# Fitting a nanobody to a ParB-like nuclease family protein

A histidine near the start of a helix, with an aspartate and an arginine close by, marked the site. The target was a ParB-like nuclease family protein from Actinoplanes, and the binder was a nanobody.

Target sequence: MTVRRMPLTEVLAAFRPAFGGVTWKRAIPGILADPDSAQVVELLRAELVLHGGFAEPILVDPGAREILDGMHRIAAAVLTEHDALDLTDTEADLPEKRLVLATLGVAAMSSGAVDRLARALRSFPLAGGWTTCGMLFPGDDQVSGWWRCPPGQDTTLGAELVVRATRAGVPVSLISITGVDEPDEPE

Starting nanobody: QVQLVESGGGLVQPGGSLRLSCAASGFTISDDRMTWVRQAPGKGPEWIAVIWDDGSTTRTDSTKGRFTISRDNAKNTLYLQMTSLKPEDTALYYCAKKEGERYFYWVFYRGPGTQVTVSS

Predicted structure:
């Protein structure tokens, strides 16, 4: 069995936080003390309230008793007092996401525009899961970046990038959006 | 404070070789996955090569066999050895690292880049 549901209290008892050397009592406030992480946790809490769960299982290492991926989701579950989480110890059980290169035209590349775009476009929910941007690459009149995108969500991603950039005060147009292959596992 | 500074770019003839360097400060490069990325004029960025914390590497197909990523942990420096350079390799080359959980990247760092121009 690769994906399994586990009560939240059992998850907290069975696994250590990903940050190592800290208790859950310290790790969760530490996440919330960072404004960018706190914003992500708030969006994840809204996802729990709206959908009753997360689209992706938490990735764990049972041998090391560690969380490998999902600390923000666990924080959101704790704050919401959610009853259980889906876990996996197998990376292949995570929903496949593909790397997507998007290029946005920026009509007015003002001072601080790239920083505002990076904050606004870094991470947000789509149907089927969250998307995250690794890096923004500014040009004269454009920015490009890679997003990890749930299958079939390219059009929605493009629309969300434009909407979120506008909300951040940096209106953009979508120039292109193209899937790219991820690097293979190292040899 | 994390900083990455690329160097070693320049003008080179087709078929030539170049070694790019990326001096890192504020973190230990052997603790993180490091990558080289390039951006040609008018094009989007393209990842080129990755070196993982255990020293294993992966390269993109477009530069396969011509570019080699490596590092010197004592100098906290990442390298890209480029051989058999072609005009299409003309680009701004960056080194980059990520920070955060494996599937939930929330902070990335890159340097200002170093220009490589391949022309007669």
């Amino acid at each position: 069995m690769t994906v399994r549901r586990m009560p939240l209290t059992e998850v907290l008892a069975a696994f250590r936080p990903a940050f190592g050397g800290v208790t859950w009592k310290r790790a969760i406030p530490g996440i919330l003390a960072d404004p960018d992480s706190a914003q992500v946790v708030e969006l994840l809490r809204a996802e729990l309230v709206l959908h009753g769960g997360f689209a992706e299982p938490i990735l764990v290492d049972p041998g090391a008793r560690e969380i490998l991926d999902g600390m923000h989701r666990i924080a959101a579950a704790v704050l919401t007092e959610h009853d259980a989480l889906d876990l996996t110890d197998t990376e292949a059980d995570l929903p496949e996401k593909r790397l997507v290169l998007a290029t946005l035209g920026v009509a007015a590349m003002s001072s601080g525009a790239v920083d505002r775009l990076a904050r606004a476009l870094r991470s947000f929910p789509l149907a089927g899961g969250w998307t995250t941007c690794g890096m923004l690459f500014p040009g004269d009149d454009q920015v490009s970046g890679w997003w990890r995108c749930p299958p079939g969500q390219d059009t929605t991603l493009g629309a969300e990038l434009v909407v979120r950039a506008t909300r951040a005060g940096v209106p953009v147009s979508l120039i292109s959006i193209t899937g790219v292959d991820e690097p293979d596992e190292p040899e | 404070q994390v900083q990455l500074v690329e160097s070693g770019g320049g003008l080179v003839q087709p078929g030539g070789s170049l070694r790019l360097s990326c001096a890192a400060s504020g973190f230990t490069i052997s603790d993180d996955r490091m990558t080289w990325v390039r951006q040609a004029p008018g094009k989007g960025p393209e990842w080129i090569a990755v070196i993982w914390d255990d020293g294993s590497t992966t390269r993109t197909d477009s530069t396969k066999g011509r570019f080699t990523i490596s590092r010197d942990n004592a100098k906290n420096t990442l390298y890209l050895q480029m051989t058999s350079l072609k005009p299409e390799d003309t680009a701004l080359y960056y080194c980059a690292k990520k920070e955060g959980e494996r599937y939930f990247y929330w902070v990335f760092y890159r340097g200002p880049g170093t220009q490589v121009t391949v022309s007669s």

All structures and effects on binding here were computed, so they are plausible estimates rather than measurements. Numbering is sequential along each chain and follows no antibody scheme. Edited residues always belong to the binder.

## Round 1

The edits were Thr58→Ser in CDR2 and Glu101→Gly and Phe104→Asp in CDR3. On the target, the threonine had touched Pro183 and Asp184, the glutamate Gly70 and Met71, and the phenylalanine His72 and Trp130. Predicted binding stayed about level, and the starting design was retained.

Asp104 took over the glutamate's hydrogen bonds to the target backbone and paired with target Arg73, while binder Arg102 lost its salt bridge to target Glu91. Gains and losses may have cancelled.

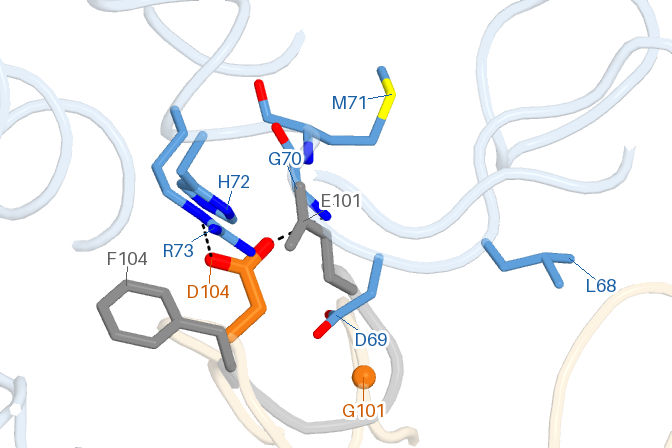
Phe104→Asp and Glu101→Gly near target Asp69 to Arg73, with the old binder laid onto the new pose, old side chains gray, new ones orange and target residues blue. In every panel, a dashed line is a polar contact in that particular model; a bond that most other predictions lack is treated as absent in the text.

## Round 2

Phe104→Asp came alone, removing the ring that lay against target His72 and Trp130. Relative to the start, it seemed to favor complex formation in the model, and it was carried forward.

The aspartate hydrogen-bonded to the target backbone from Gly70 through Arg73 and formed a salt bridge with Arg73. The first turn of a helix has free NH groups that suit a carboxylate, which probably outweighed repulsion from target Asp69.

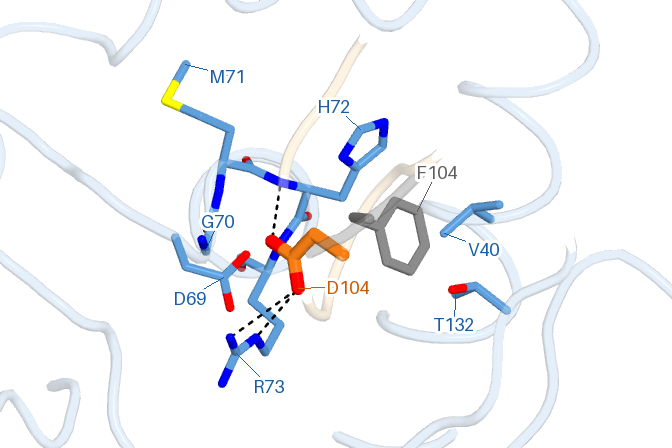
Phe104→Asp beside target Gly70, Met71, His72 and Arg73.

## Round 3

Trp52→Gln in CDR2 accompanied Tyr103→Ile and Tyr105→Phe in CDR3. Trp52 had covered the target's tail from Pro183 to Pro186. Tyr103 had packed against target Asp69, Leu94 and Lys97, and Tyr105 had met target His72 and Arg122. The complex was predicted to form less readily, so the edits were dropped.

Gln52 only grazed the tail, Ile103 kept only target Asp69, and Phe105 lacked the hydrogen bond to Arg122. Lost aromatic packing was a likely cost, though no single edit could be blamed.

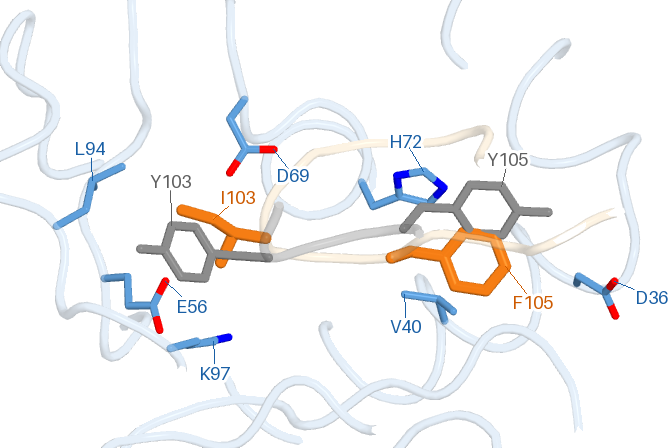
Tyr103→Ile and Tyr105→Phe among target Val40, Asp69, His72 and Leu94.

## Round 4

Trp52→Tyr put a smaller ring where the indole had rested on target Pro183 to Pro186. The binder's modelled hold loosened, and tryptophan stayed.

Tyrosine missed target Pro183, and the binder's Ser56 and Thr58 each lost a contact with the tail. The smaller ring may have supported that stretch less well.

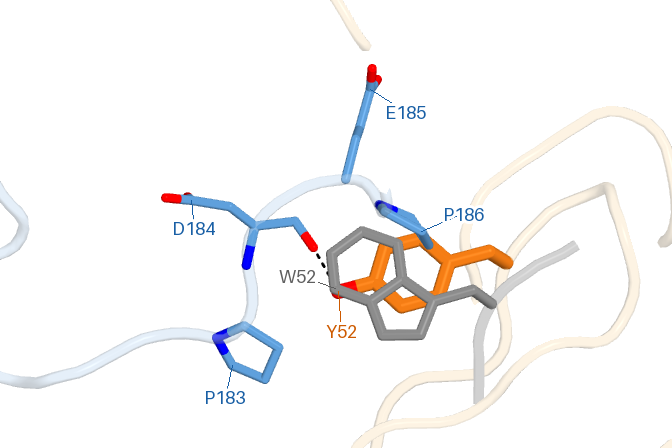
Trp52→Tyr against target Pro183 to Pro186.

## Round 5

Tyr109→Arg changed a CDR3 residue that only brushed target Met135. Predicted binding suffered, and the edit was discarded.

The variant could not be placed reliably on the target, so contacts offered no explanation. The tyrosine may have helped shape its own loop.

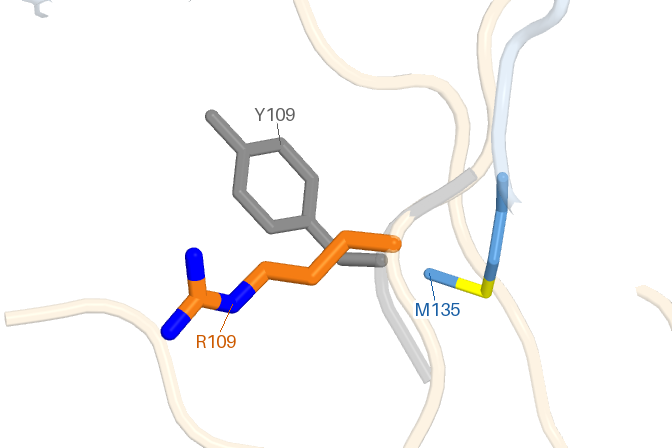
Tyr109→Arg near target Met135, with the variant laid onto the earlier design's pose.

## Round 6

Trp52→Lys exchanged the ring on target Pro183 to Pro186 for a flexible, positive side chain. Computed binding stayed roughly put, and the edit was not kept.

Lysine touched only target Asp184, but binder Arg33 gained a salt bridge to that residue and binder Thr58 a hydrogen bond to target Pro183. On this acidic tail, polar attraction perhaps made up for lost packing.

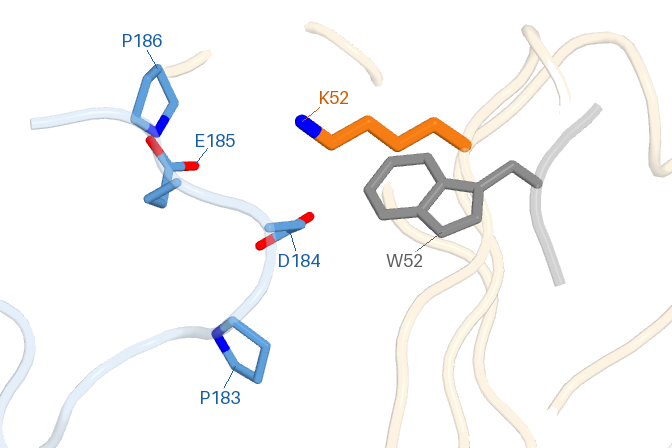
Trp52→Lys beside target Pro183, Asp184, Glu185 and Pro186.

## Round 7

Val107→His altered a CDR3 residue resting on target Gly134. Relative to the best design so far, it seemed to leave predicted complex formation unaffected, and valine remained.

Histidine kept the same contact, which may explain the tolerance. A new hydrogen bond from binder Trp106 to target Thr132 brought no evident benefit.

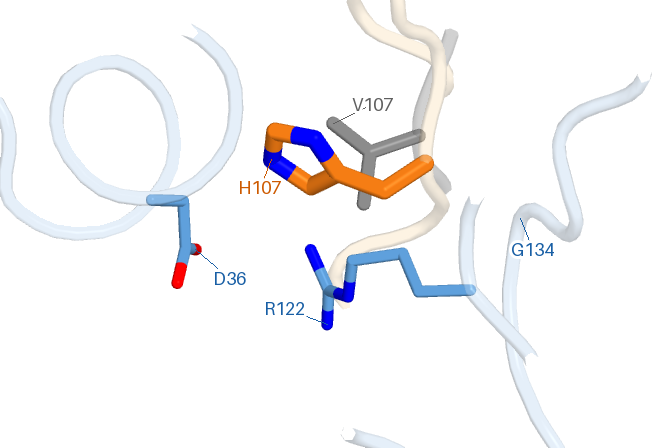
Val107→His with target Asp36, Arg122 and Gly134.

## Round 8

Asp32→Tyr in CDR1 came with Lys98→Gln and Asp104→Ser in CDR3. Asp32 had lacked a stable partner, Lys98 had sat near the equally positive target Arg148, and Asp104 had capped the target helix. The complex was expected to form more readily, and all three edits were kept.

Tyr32 lay against target Phe19 and Gly20, and binder Asp31 gained a backbone hydrogen bond to Gly20. Gln98 made no lasting contact, while Ser104 bonded to target Asp69 and Arg73. New packing and relief of two charge repulsions could each have contributed.

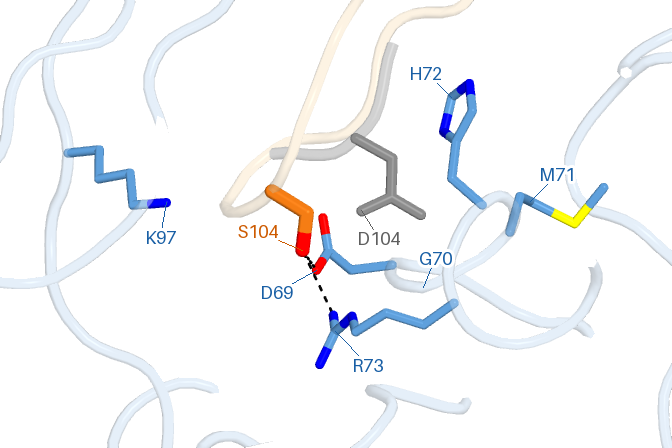
Asp104→Ser near target Asp69 to Arg73.

## Round 9

Arg102→Tyr replaced a CDR3 residue with a salt bridge to target Glu91 and a backbone hydrogen bond to target Asp69. The predicted grip slackened, so arginine stayed.

Tyrosine scarcely reached Asp69, and binder Asp31 came away from target Gly20 and Gly21. The cost seemed to extend beyond the lost charge pair to the seating of CDR1.

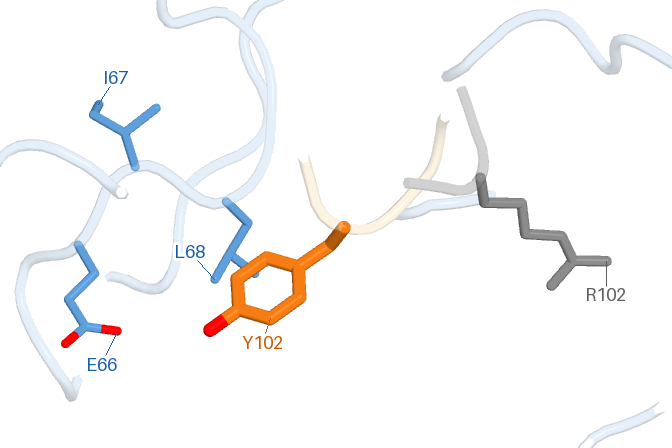
Arg102→Tyr near target Glu66, Ile67 and Leu68, with the old binder laid onto the new pose.

## Round 10

Arg33→Phe changed a CDR1 residue in marginal contact with target Glu185. Modelled binding suffered badly, and the edit was rejected.

Phenylalanine found no steady partner, and binder Asp31 again lost target Gly20 and Gly21. The arginine's slight contact hardly explained so large an effect. It may have supported the binder's loops or complemented the acidic tail from a distance.

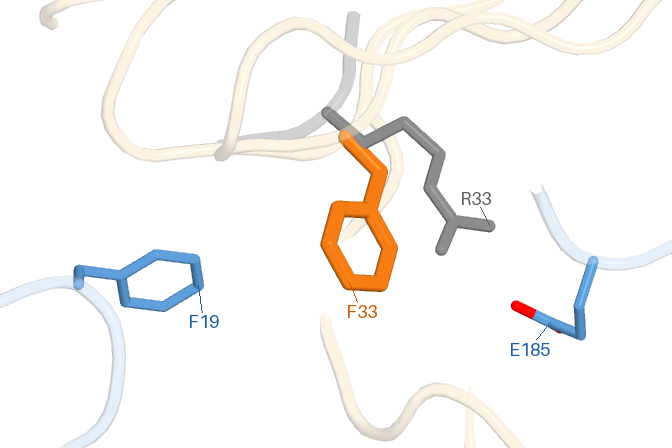
Arg33→Phe with target Phe19 and Glu185.

## Round 11

Glu99→Gln neutralized a CDR3 residue that touched target Phe19, hydrogen-bonded to target Ser37 and His72, and lay near target Asp34. Predicted binding hardly moved, and glutamate was retained.

Glutamine kept Phe19 and Ser37 but gave up the bond to His72. Escaping the repulsion from Asp34 plausibly offset that loss.

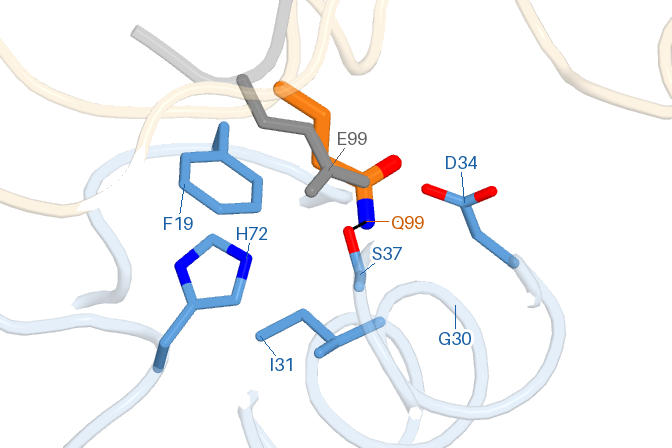
Glu99→Gln among target Phe19, Asp34, Ser37 and His72.

## Round 12

Trp52→Leu was paired with Arg102→Lys. The tryptophan had rested on target Glu185 and Pro186, and the arginine had engaged target Asp69 and Glu91. Against the best design so far, the pair appeared to disfavor complex formation in the model and was set aside.

Leu52 touched only Pro186. Lys102 preserved the salt bridge, yet binder Asp31 lost target Gly20 and Gly21. Either thinner packing on the tail or a displaced CDR1 could have been responsible.

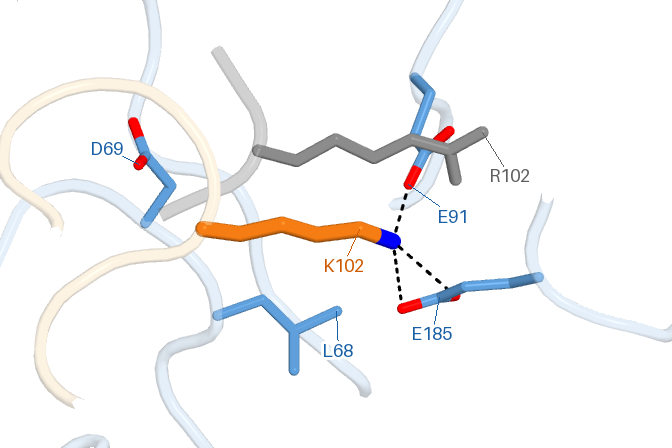
Arg102→Lys near target Asp69 and Glu91.

## Round 13

Glu101→Gly removed a side chain that touched target Phe19 and hydrogen-bonded to target Gly70, Met71 and His72, close to the negative Asp69. The complex was predicted to assemble more readily, and glycine was adopted.

Gly101 only skimmed target Asp69 and Arg148, and binder Arg102 traded target Glu91 for Arg148. The contacts did not readily explain the gain, though less repulsion or a freer backbone might have. The same edit had been part of a neutral combination in round 1, so context probably mattered.

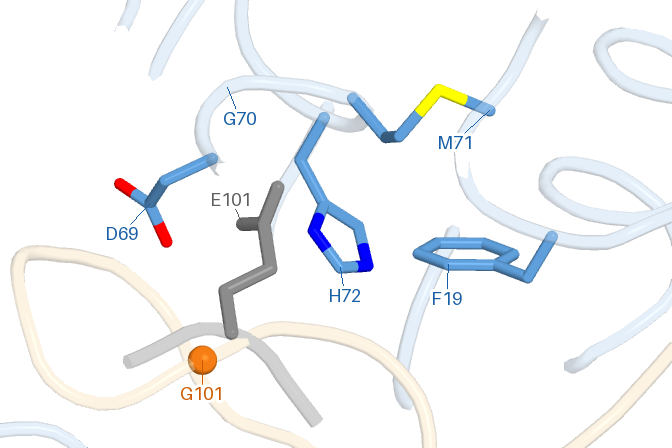
Glu101→Gly beside target Phe19 and Asp69 to His72.

## Round 14

Arg102→Glu came with Ser104→Asn. The arginine had lain against target Arg148, and the serine had hydrogen-bonded to target Asp69. The computed hold loosened greatly, and neither edit was kept.

The pose shifted, with Glu102 at the start of the target helix and Asn104 against target Arg148. Binder Lys97 lost its salt bridge to target Asp34, and binder Thr28 its bond to target Arg26. An attractive local fit may have pulled the wider interface out of place.

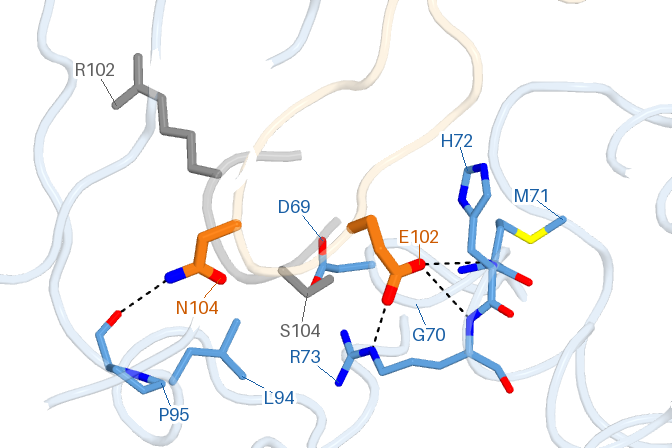
Arg102→Glu and Ser104→Asn near target Asp69 to Arg73, with the old binder laid onto the new pose.

## Round 15

Tyr105→Asp and Trp106→Phe changed neighbors in CDR3. By then the tyrosine lay against target Val40, Leu44 and Ser123, and the tryptophan against target Leu99, Trp146 and Arg148. Predicted binding improved, and both edits were carried forward.

Asp105 hydrogen-bonded to the backbone of target Gly70, Met71 and His72, while Phe106 fitted against target Leu99, Gly134 and Arg148. Binder Ser104 gained a bond to target Glu56. A carboxylate at the helix start probably helped, as in round 2, although neither edit was tested alone.

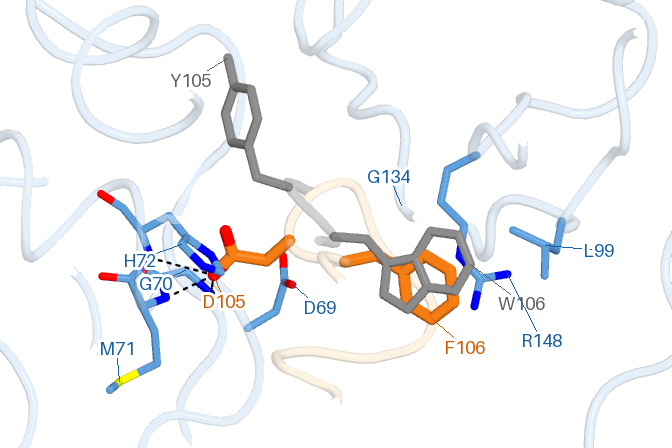
Tyr105→Asp and Trp106→Phe with target Gly70, His72, Leu99 and Arg148.

## Round 16

The edits were Ser104→Thr and Tyr109→Asn. The serine had bonded to target Glu56 and Thr132, and the tyrosine had covered target Asp34 and Pro35. Expected binding stayed much the same, and the best design so far stood.

Thr104 kept the bond to Glu56 and reached target Trp130, while Asn109 bonded to Asp34. These gains perhaps balanced small losses, including the bond from binder Asp105 to target Gly70.

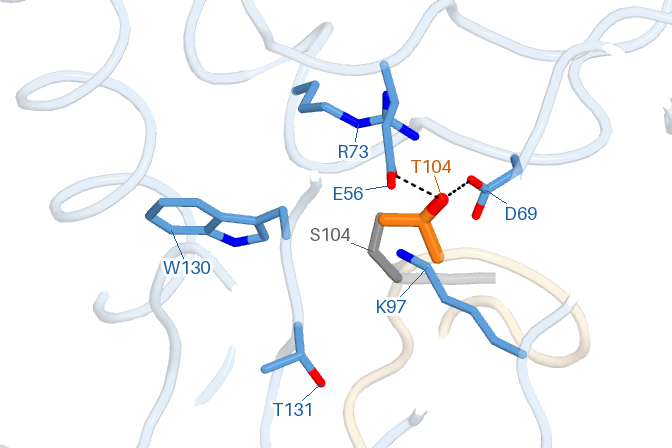
Ser104→Thr among target Glu56, Asp69 and Trp130.

## Round 17

Thr28→Trp in CDR1 joined Glu99→Pro and Val107→Tyr. On the target, the threonine had grazed Arg26, the glutamate had engaged Phe19, Ser37 and His72, and the valine had touched Asp36, Val40 and His72. Relative to the best design so far, the set strongly disfavored predicted complex formation and was dropped.

Trp28 found no lasting contact, Pro99 lost the glutamate's hydrogen bonds, and Tyr107 reached target Ile31 and Ser37. Proline's rigidity or the added bulk may have distorted the loops, but their effects could not be separated.

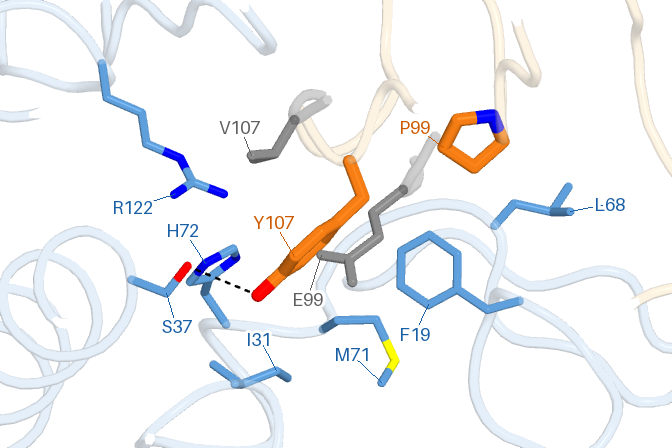
Val107→Tyr and Glu99→Pro near target Phe19, Ile31, Ser37 and His72.

## Round 18

Ser104→Glu came with Phe108→Tyr in CDR3. The serine had bonded to target Glu56 and Thr132. The phenylalanine had paired backbones with target Gly134 and packed against target Met135 and Trp146. The complex was predicted to form less readily, and both edits were discarded.

Glu104 kept only a backbone bond, now to target Asp69, and Tyr108 touched only Met135. A long acid may have fitted poorly near Glu56, or a hydroxyl may have disturbed the hydrophobic patch.

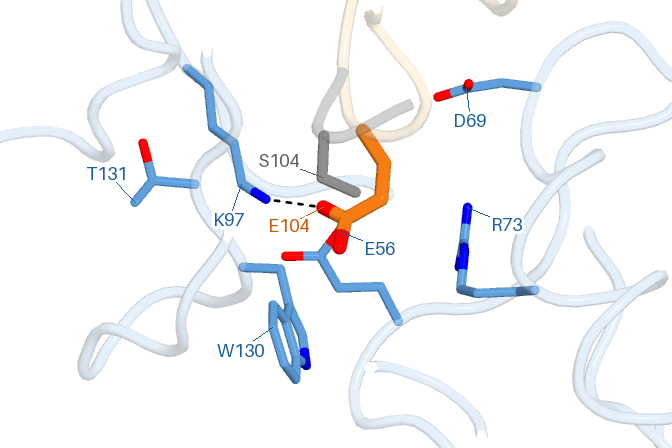
Ser104→Glu with target Glu56, Asp69 and Arg73.

## What this target wanted

The best design overall came from round 15 and was predicted to bind far better than the start. It differed by Asp32→Tyr, Lys98→Gln, Glu101→Gly, Phe104→Ser, Tyr105→Asp and Trp106→Phe.

Final nanobody: QVQLVESGGGLVQPGGSLRLSCAASGFTISDYRMTWVRQAPGKGPEWIAVIWDDGSTTRTDSTKGRFTISRDNAKNTLYLQMTSLKPEDTALYYCAKQEGGRYSDFVFYRGPGTQVTVSS

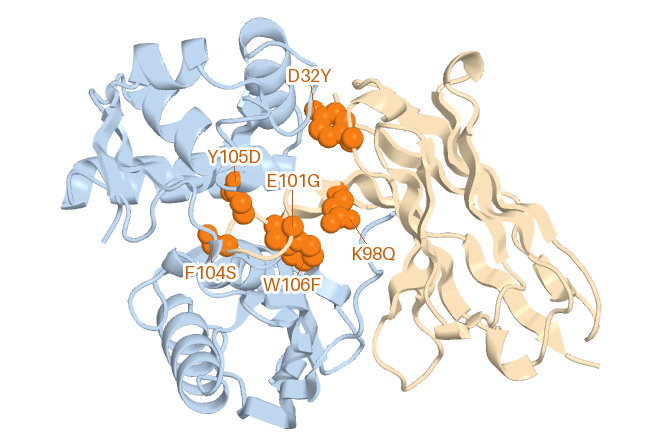
The whole final complex, with the target pale blue, the binder pale orange and side chains that differ from the start as orange spheres.

The predictions favored a CDR3 carboxylate facing the backbone of target Gly70 to His72, finally supplied by Asp105. Around it on the binder, they favored glycine at 101, arginine at 102, a small hydroxyl side chain at 104, neutral glutamine at 98 and aromatic rings at 103, 106 and 108, though several of these were tested only in combination.

Elsewhere, the favored design set Tyr32 against target Phe19 and Gly20, retained Arg33, and laid Trp52 on the acidic tail, where lysine was also tolerated. Its framework residues Val37, Pro45, Trp47 and Tyr94, never varied, covered the hydrophobic surface around target Phe137 and Trp146.

The predictions disfavored phenylalanine at binder position 33, tyrosine at 52 or 102, and arginine at 109, along with combinations containing proline at 99 or glutamate at 102 or 104. Variants that parted binder Asp31 from target Gly20 consistently fared worse, so the favored edits were those that suited their own patch while leaving the neighboring loops seated.